# Side-chain swaps in a minibinder against a Bacillaceae transposase family protein

Target, a transposase family protein from Bacillaceae (possibly one domain of it): MFSVSLDLPEFEVVKQVFLEDCNLLHVEKNTTEERCSYCGFFTSHVHDWRTRKVRDLSVLGKPLFLFVKVYRYRCHNCNEVFSQTFESISPNKHQTNRYREYLYEMCIGSTIQEVSRKEKIPYTTVERIFYSVAKQKEKEHLETLESVLENHE

Starting binder: MKRYNLILEFREYDSEGKYTGTSYEVDWMQSSDLDAVKDMLREVKNDEDYGEDYFGVHSYKIIEVEVQ

Backbone model:
Amino acid sequence: MFSVSLDLPEFEVVKQVFLEDCNLLHVEKNTTEERCSYCGFFTSHVHDWRTRKVRDLSVLGKPLFLFVKVYRYRCHNCNEVFSQTFESISPNKHQTNRYREYLYEMCIGSTIQEVSRKEKIPYTTVERIFYSVAKQKEKEHLETLESVLENHE
Amino acid sequence: MKRYNLILEFREYDSEGKYTGTSYEVDWMQSSDLDAVKDMLREVKNDEDYGEDYFGVHSYKIIEVEVQ
């Protein structure tokens, strides 16, 4: 059996499935408690859970899908229910942050149409990812420039 | 305690969109709130990213389970 590191340290791999044309990993965040997003109090009281299917970087030439288990917690201090969040995956996205960056870089070296064909992702989805990442990079560049100008005055 | 599981069946499709014969069931959500589970199913049905993938949702079921 050949294996590779996932290199997403916040996740533990709990199950691996190898299909003919893709690889699947079931992952969970490697913590048993979360800080309440409303009051900041820690809780380990699980309310319920759901799964997210998230595309990540290919492994050994095959697409990789993460099935990410997302717990909702109930806070004992303020009684609110809140969802677990992740550093590697943004809310409501179907790809890891690093895969979104990868798609952006591939589009720079090619076209949205060619990347869509190669990665088997709809054109409109690749287009949305490309412009979203481009916009975020433009924002970060402007913030860096403002910081440099302030420091050199 | 009584909970509801949403189970999704994913199917693998080749580059021409033909079913390869491979499927995979996954526990998608568990909640005591049946309406929340039904809302999740509606979200899955309406999300183009789940239905346009070469590894996409084909079928689903909701079952009732007893959780200790």

All structures and outcomes here were computed, not measured.

## M40E

Compared with the starting design, M40E ranked higher for predicted binding. In the binder's helix, methionine had packed against target R50, and glutamate formed a salt bridge with it instead. Pairing the arginine with an opposite charge probably explained the gain. E40 was carried forward.

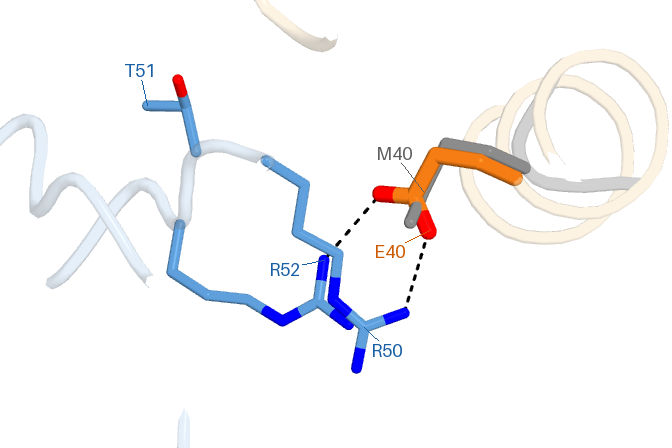
M40E beside target R50, T51 and R52, with the old side chain gray, the new one orange and target residues blue. Only one of the repeated predictions is pictured each time, with dashes for its possible hydrogen bonds; a bond that most other predictions lack is treated as absent in the text.

## A36K + E40M + F55Y

In the model, A36K + E40M + F55Y appeared to weaken binding. Binder F55, in strand 3, had packed against target L19, C22, L24, K53, F65 and F67. Tyrosine only grazed K53 in a shifted pose, perhaps because its hydroxyl suited this largely nonpolar patch poorly. The swap at 40 also removed the new salt bridge, and binder K36 found no stable partner, so the cause could not be isolated. The variant was dropped.

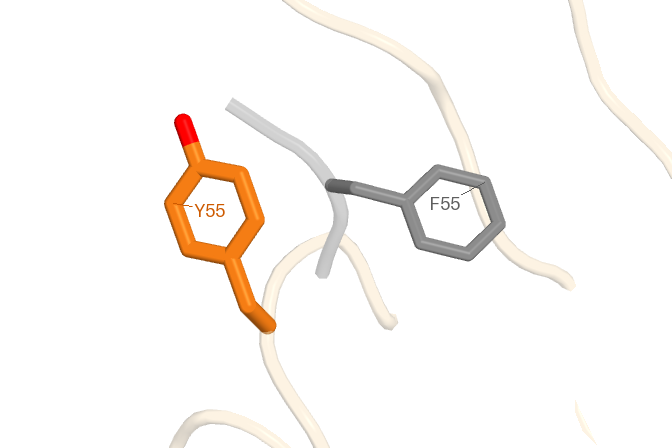
F55Y, with the old binder laid onto the new pose and no target residue near enough to draw.

## F10I

For F10I, the predicted verdict was an equivalent binder. In strand 1, isoleucine kept the phenylalanine's contact with target F67 but lost the one with K53. The pose shifted, and binder E12 gained a salt bridge to target K53, which may have compensated. An aromatic ring seemed dispensable here, although F10 was retained.

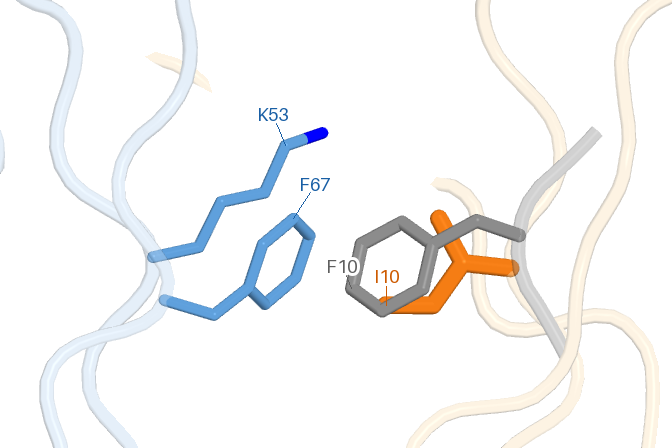
F10I with target K53 and F67.

## E12H + T22I + E48Y

Variant E12H + T22I + E48Y gave a predicted loss of affinity. In strand 1, histidine relieved the like-charge pairing of binder E12 with target D21, but gave up a hydrogen bond to that residue's backbone and packed against target L19 instead. Binder I22, in strand 2, lost the threonine's contact with L19, and the loop swap at 48 removed a salt bridge to target R128. These losses may have outweighed the relief. None of the swaps was kept.

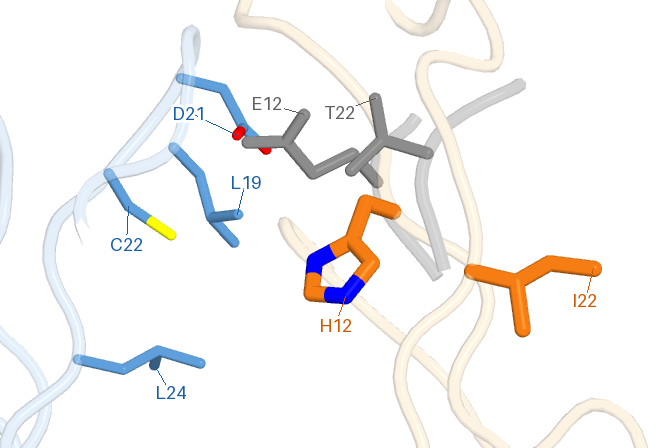
E12H and T22I with target L19, D21, C22 and L24.

## T22D + Y50A + E52K

Against the best design so far, T22D + Y50A + E52K ranked lower for predicted binding. Binder loop residue Y50 had rested against target K53 and H94, and alanine held neither contact. Binder D22 still touched target L19, while position 52 had no lasting contact with either charge. Losing the tyrosine ring was a plausible, unproven cause, and the variant was set aside.

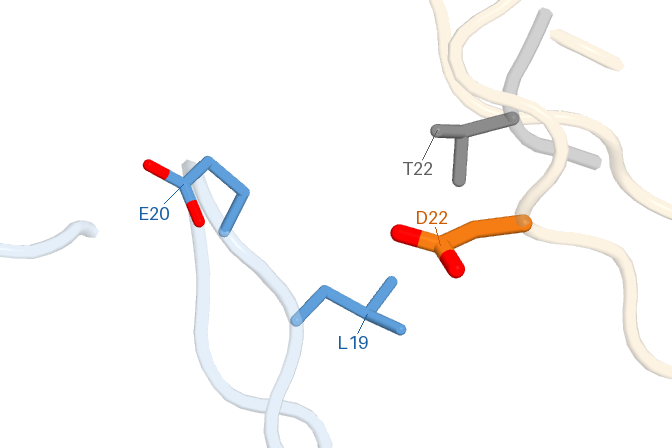
T22D with target L19 and E20.

## E43D

By prediction, E43D appeared neutral. Neither acid at this helix position in the binder held a contact with the target, so shortening the side chain probably had little to disturb. E43 stayed.

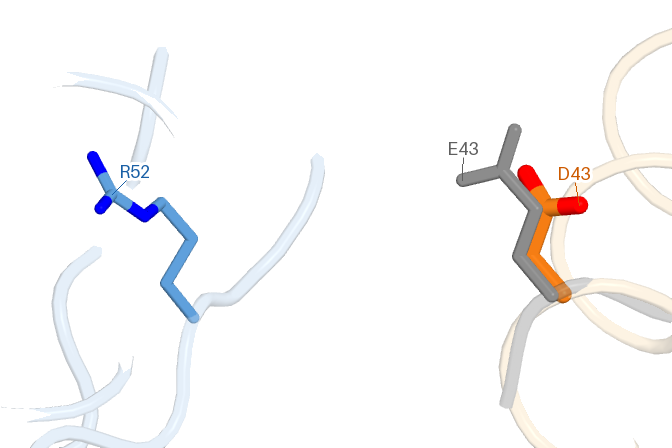
E43D with target R52.

## W28L + Q30S + E40I

The computed verdict on W28L + Q30S + E40I was a greatly impaired binder. W28, in binder strand 2, had spread across target T51, R52, K53 and F67. Leucine kept a backbone pairing with T51 but packed against that residue alone. Binder S30 lost the backbone pairing with target W49, binder S31 let go of target D48, and binder I40 could offer target R50 no salt bridge. Several neighbouring attachments thus weakened together, and the variant was discarded.

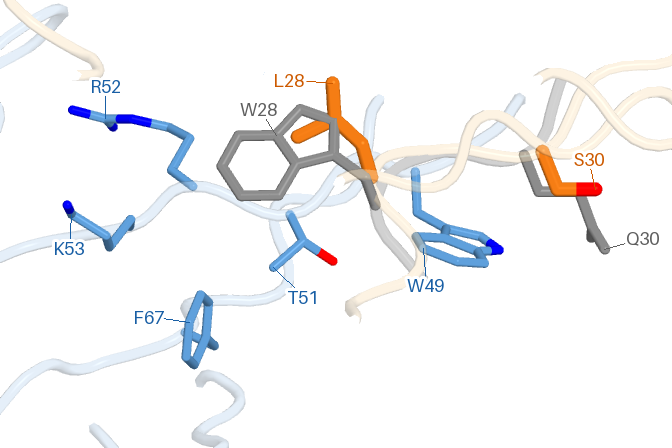
W28L and Q30S with target W49, T51, R52, K53 and F67.

## Q30A

Variant Q30A left predicted affinity about level. Like glutamine, alanine paired its backbone with target W49 and packed against it. This suggested that the binder needed its main chain here more than a long side chain. Q30 was retained.

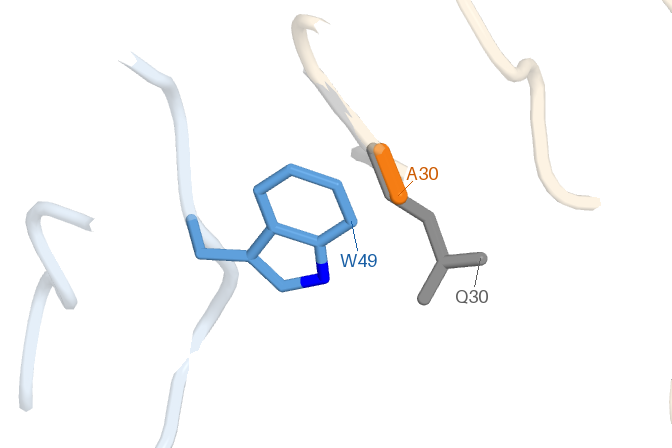
Q30A with target W49.

## Y50T + Y54V + F55W

Set beside the best design so far, Y50T + Y54V + F55W ranked lower for predicted binding. Binder T50 lost the tyrosine's contacts with target K53 and H94. In the same loop, Y54 had lain against target P63, F65 and K120, whereas valine only brushed target C22. Binder W55 kept much of the phenylalanine's packing but lost target L19, C22 and a backbone hydrogen bond to K53. The larger ring evidently did not make up for two smaller loop residues, and nothing was kept.

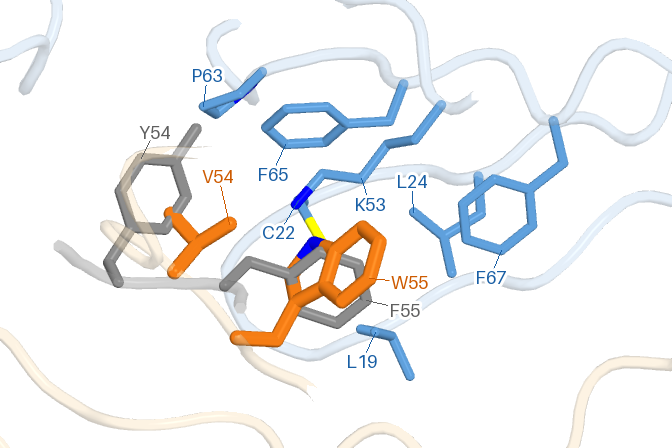
F55W and Y54V with target L19, C22, L24, K53, P63, F65 and F67.

## D27K + W28L + F55N

In the model, D27K + W28L + F55N appeared to compromise binding severely. Binder K27, in strand 2, kept its backbone hydrogen bond to target T51 and added packing against W49. However, binder L28 retained only a backbone pairing with T51, and the small, polar N55 lost hold of the target altogether. Removing two broadly packed aromatic side chains probably dominated the result. The variant was dropped.

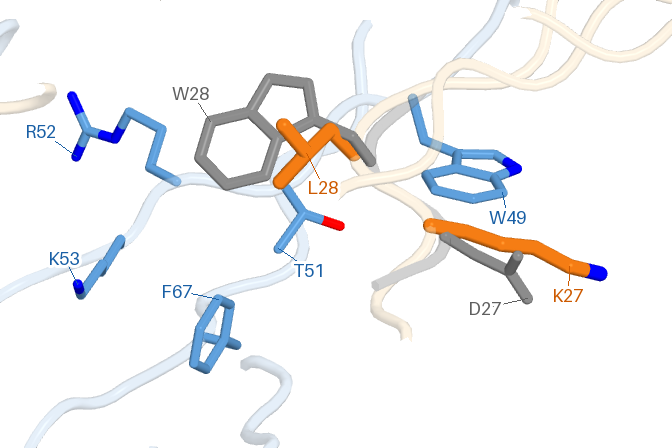
W28L and D27K with target W49, T51, R52, K53 and F67.

## E48P + D49E + F55L

For E48P + D49E + F55L, the predicted verdict was an improved binder. In the binder's loop, P48 gave up a salt bridge to target R128. Binder E49 kept its own bridge to R128 and its packing against target H94, but lost a hydrogen bond to T125. Binder L55 covered less than phenylalanine had, holding target C22, L24 and F65 plus the backbone hydrogen bond to K53. Binder E12 gained contacts with target L19 and E20.

The contacts did not readily explain the gain. Proline may have stiffened the loop, but no swap was tested alone. All three were carried forward.

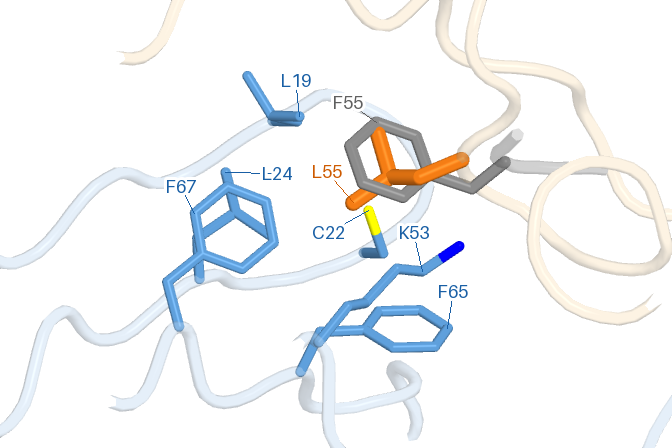
F55L with target L19, C22, L24, K53, F65 and F67.

## A36L

Variant A36L came out roughly even in predicted affinity. Alanine in the binder's helix had made no lasting contact, and leucine only skimmed target D48 and R72. Extra nonpolar bulk seemed to add little beside these charged residues, so A36 remained.

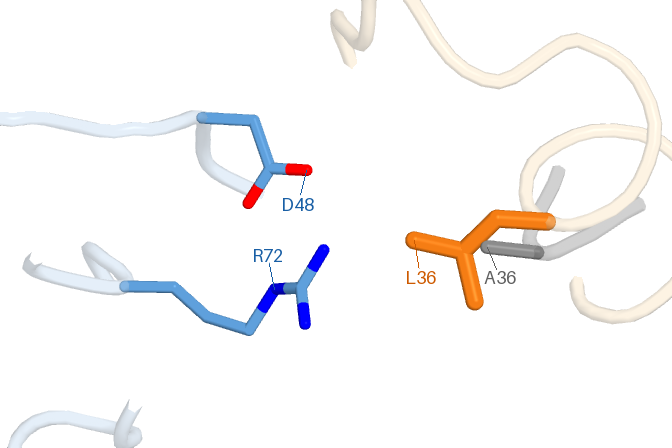
A36L with target D48 and R72.

## F10D + E49Q + L55M

Relative to the best design so far, F10D + E49Q + L55M ranked far lower for predicted binding. Binder D10 scarcely reached target K53 and F67, where phenylalanine had packed. Binder Q49 stayed against target H94 but, being neutral, lost the salt bridge to R128. Binder M55, though nonpolar, left target C22, L24 and F65 and packed only against K53. Any of these losses could have contributed, and the variant was discarded.

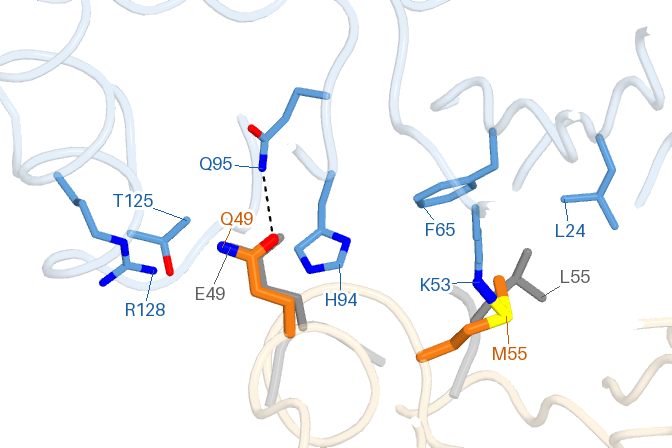
L55M and E49Q with target L24, K53, F65, H94, Q95, T125 and R128.

## E12V + S15K + D53G

By prediction, E12V + S15K + D53G appeared to strengthen binding. Binder E12 had hydrogen-bonded to the backbone of target residues 20 to 22, but sat close to the acidic E20 and D21. Valine shed both the bonds and the like-charge pairing while still packing against target L19. Binder loop residue K15 only brushed target D21 and K120.

Binder G53 gave up packing against target F65 and a salt bridge to target K53, but binder E49 took over that bridge, and binder W28 regained contact with target F67. Reduced repulsion and a rearranged loop may both have helped. All three swaps were carried forward.

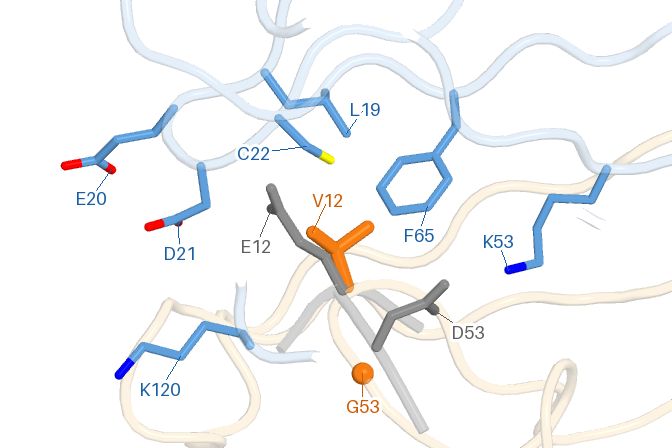
E12V and D53G with target L19, E20, D21, C22, K53, F65 and K120.

## K15E + Y24I + W28D

The computed verdict on K15E + Y24I + W28D was an impaired binder. Y24, in binder strand 2, had packed against target V17, L24, H26 and F67 and hydrogen-bonded to H26. Isoleucine held none of these contacts. Binder D28 kept only the backbone pairing with target T51. The binder took a different pose, with its E15 against target Q113 and Y123, suggesting that the two lost rings had helped position it. The variant was set aside.

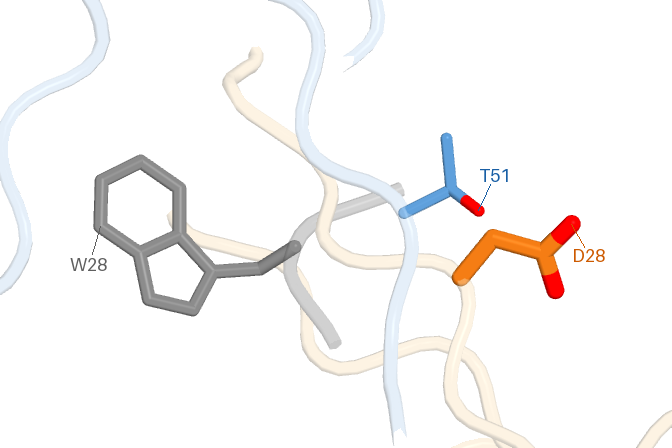
W28D with target T51, the old binder laid onto the new pose.

## Q30M + Y54K + L55D

Variant Q30M + Y54K + L55D gave a large predicted loss of affinity. Binder M30 preserved the contacts with target W49. Binder K54, however, traded the tyrosine's packing for a like-charge approach to target K120, and binder D55 left target L24 and F65, only grazing K53. Binder F10 also lost its packing. Charges placed at a largely nonpolar patch were the likely cause, and the swaps were not kept.

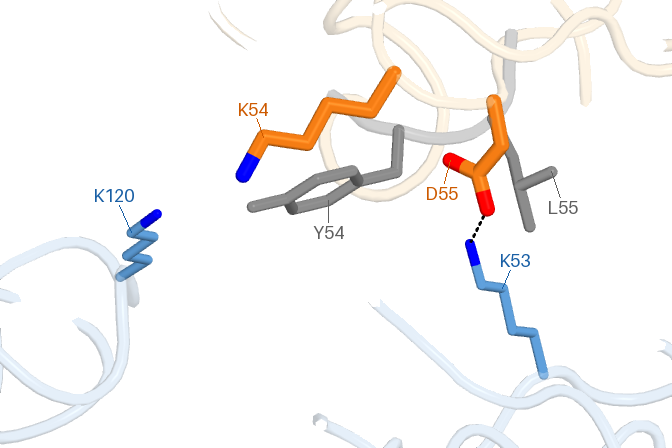
Y54K and L55D with target K53 and K120, the old binder laid onto the new pose.

## E12V + S15K + M40E + E48P + D49E + D53G + F55L

The best design overall combined these swaps. It ranked far above the start for predicted binding, and its interface was modelled with confidence.

Final binder: MKRYNLILEFRVYDKEGKYTGTSYEVDWMQSSDLDAVKDELREVKNDPEYGEGYLGVHSYKIIEVEVQ

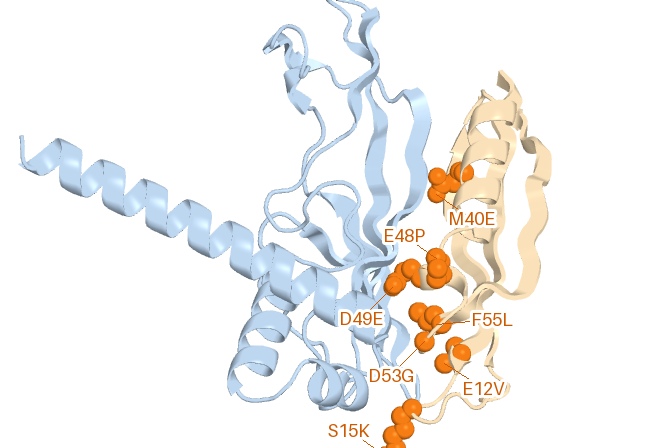
The whole final complex, with the target pale blue, the binder pale orange and side chains that differ from the start as orange spheres.

## What the predictions favored

The predictions favored a binder strand paired with the target's backbone at W49 and T51, supported by broad aromatic packing. Binder W28 covered target T51 to K53 and F67, while Y24 covered target V17, L24, H26 and F67. In the binder's loop, Y50 met target K53 and H94, and Y54 met target P63, F65 and K120. Every variant replacing one of these rings ranked lower, although each also carried other swaps.

Binder position 55 did best with leucine or phenylalanine against target L24 and F65. Tyrosine, tryptophan, methionine, asparagine and aspartate there appeared only in poorer variants. Position 10 accepted phenylalanine or isoleucine against target F67, while the swaps tested alone at 30, 36 and 43 made little difference.

Acidic side chains were favored near the target's basic residues, at binder position 49 for K53 or R128 and at 40 for R50. M40E was the only gain traced to a single swap, though its salt bridge was not among the final model's contacts. Beside target L19 and the acidic E20 and D21, the best design carried a neutral valine at 12. Overall, the predictions argued against shrinking the aromatic residues at binder positions 24, 28, 50 and 54, putting charges on the patch around target L24, F65 and F67, or placing a lysine at 54 beside target K120.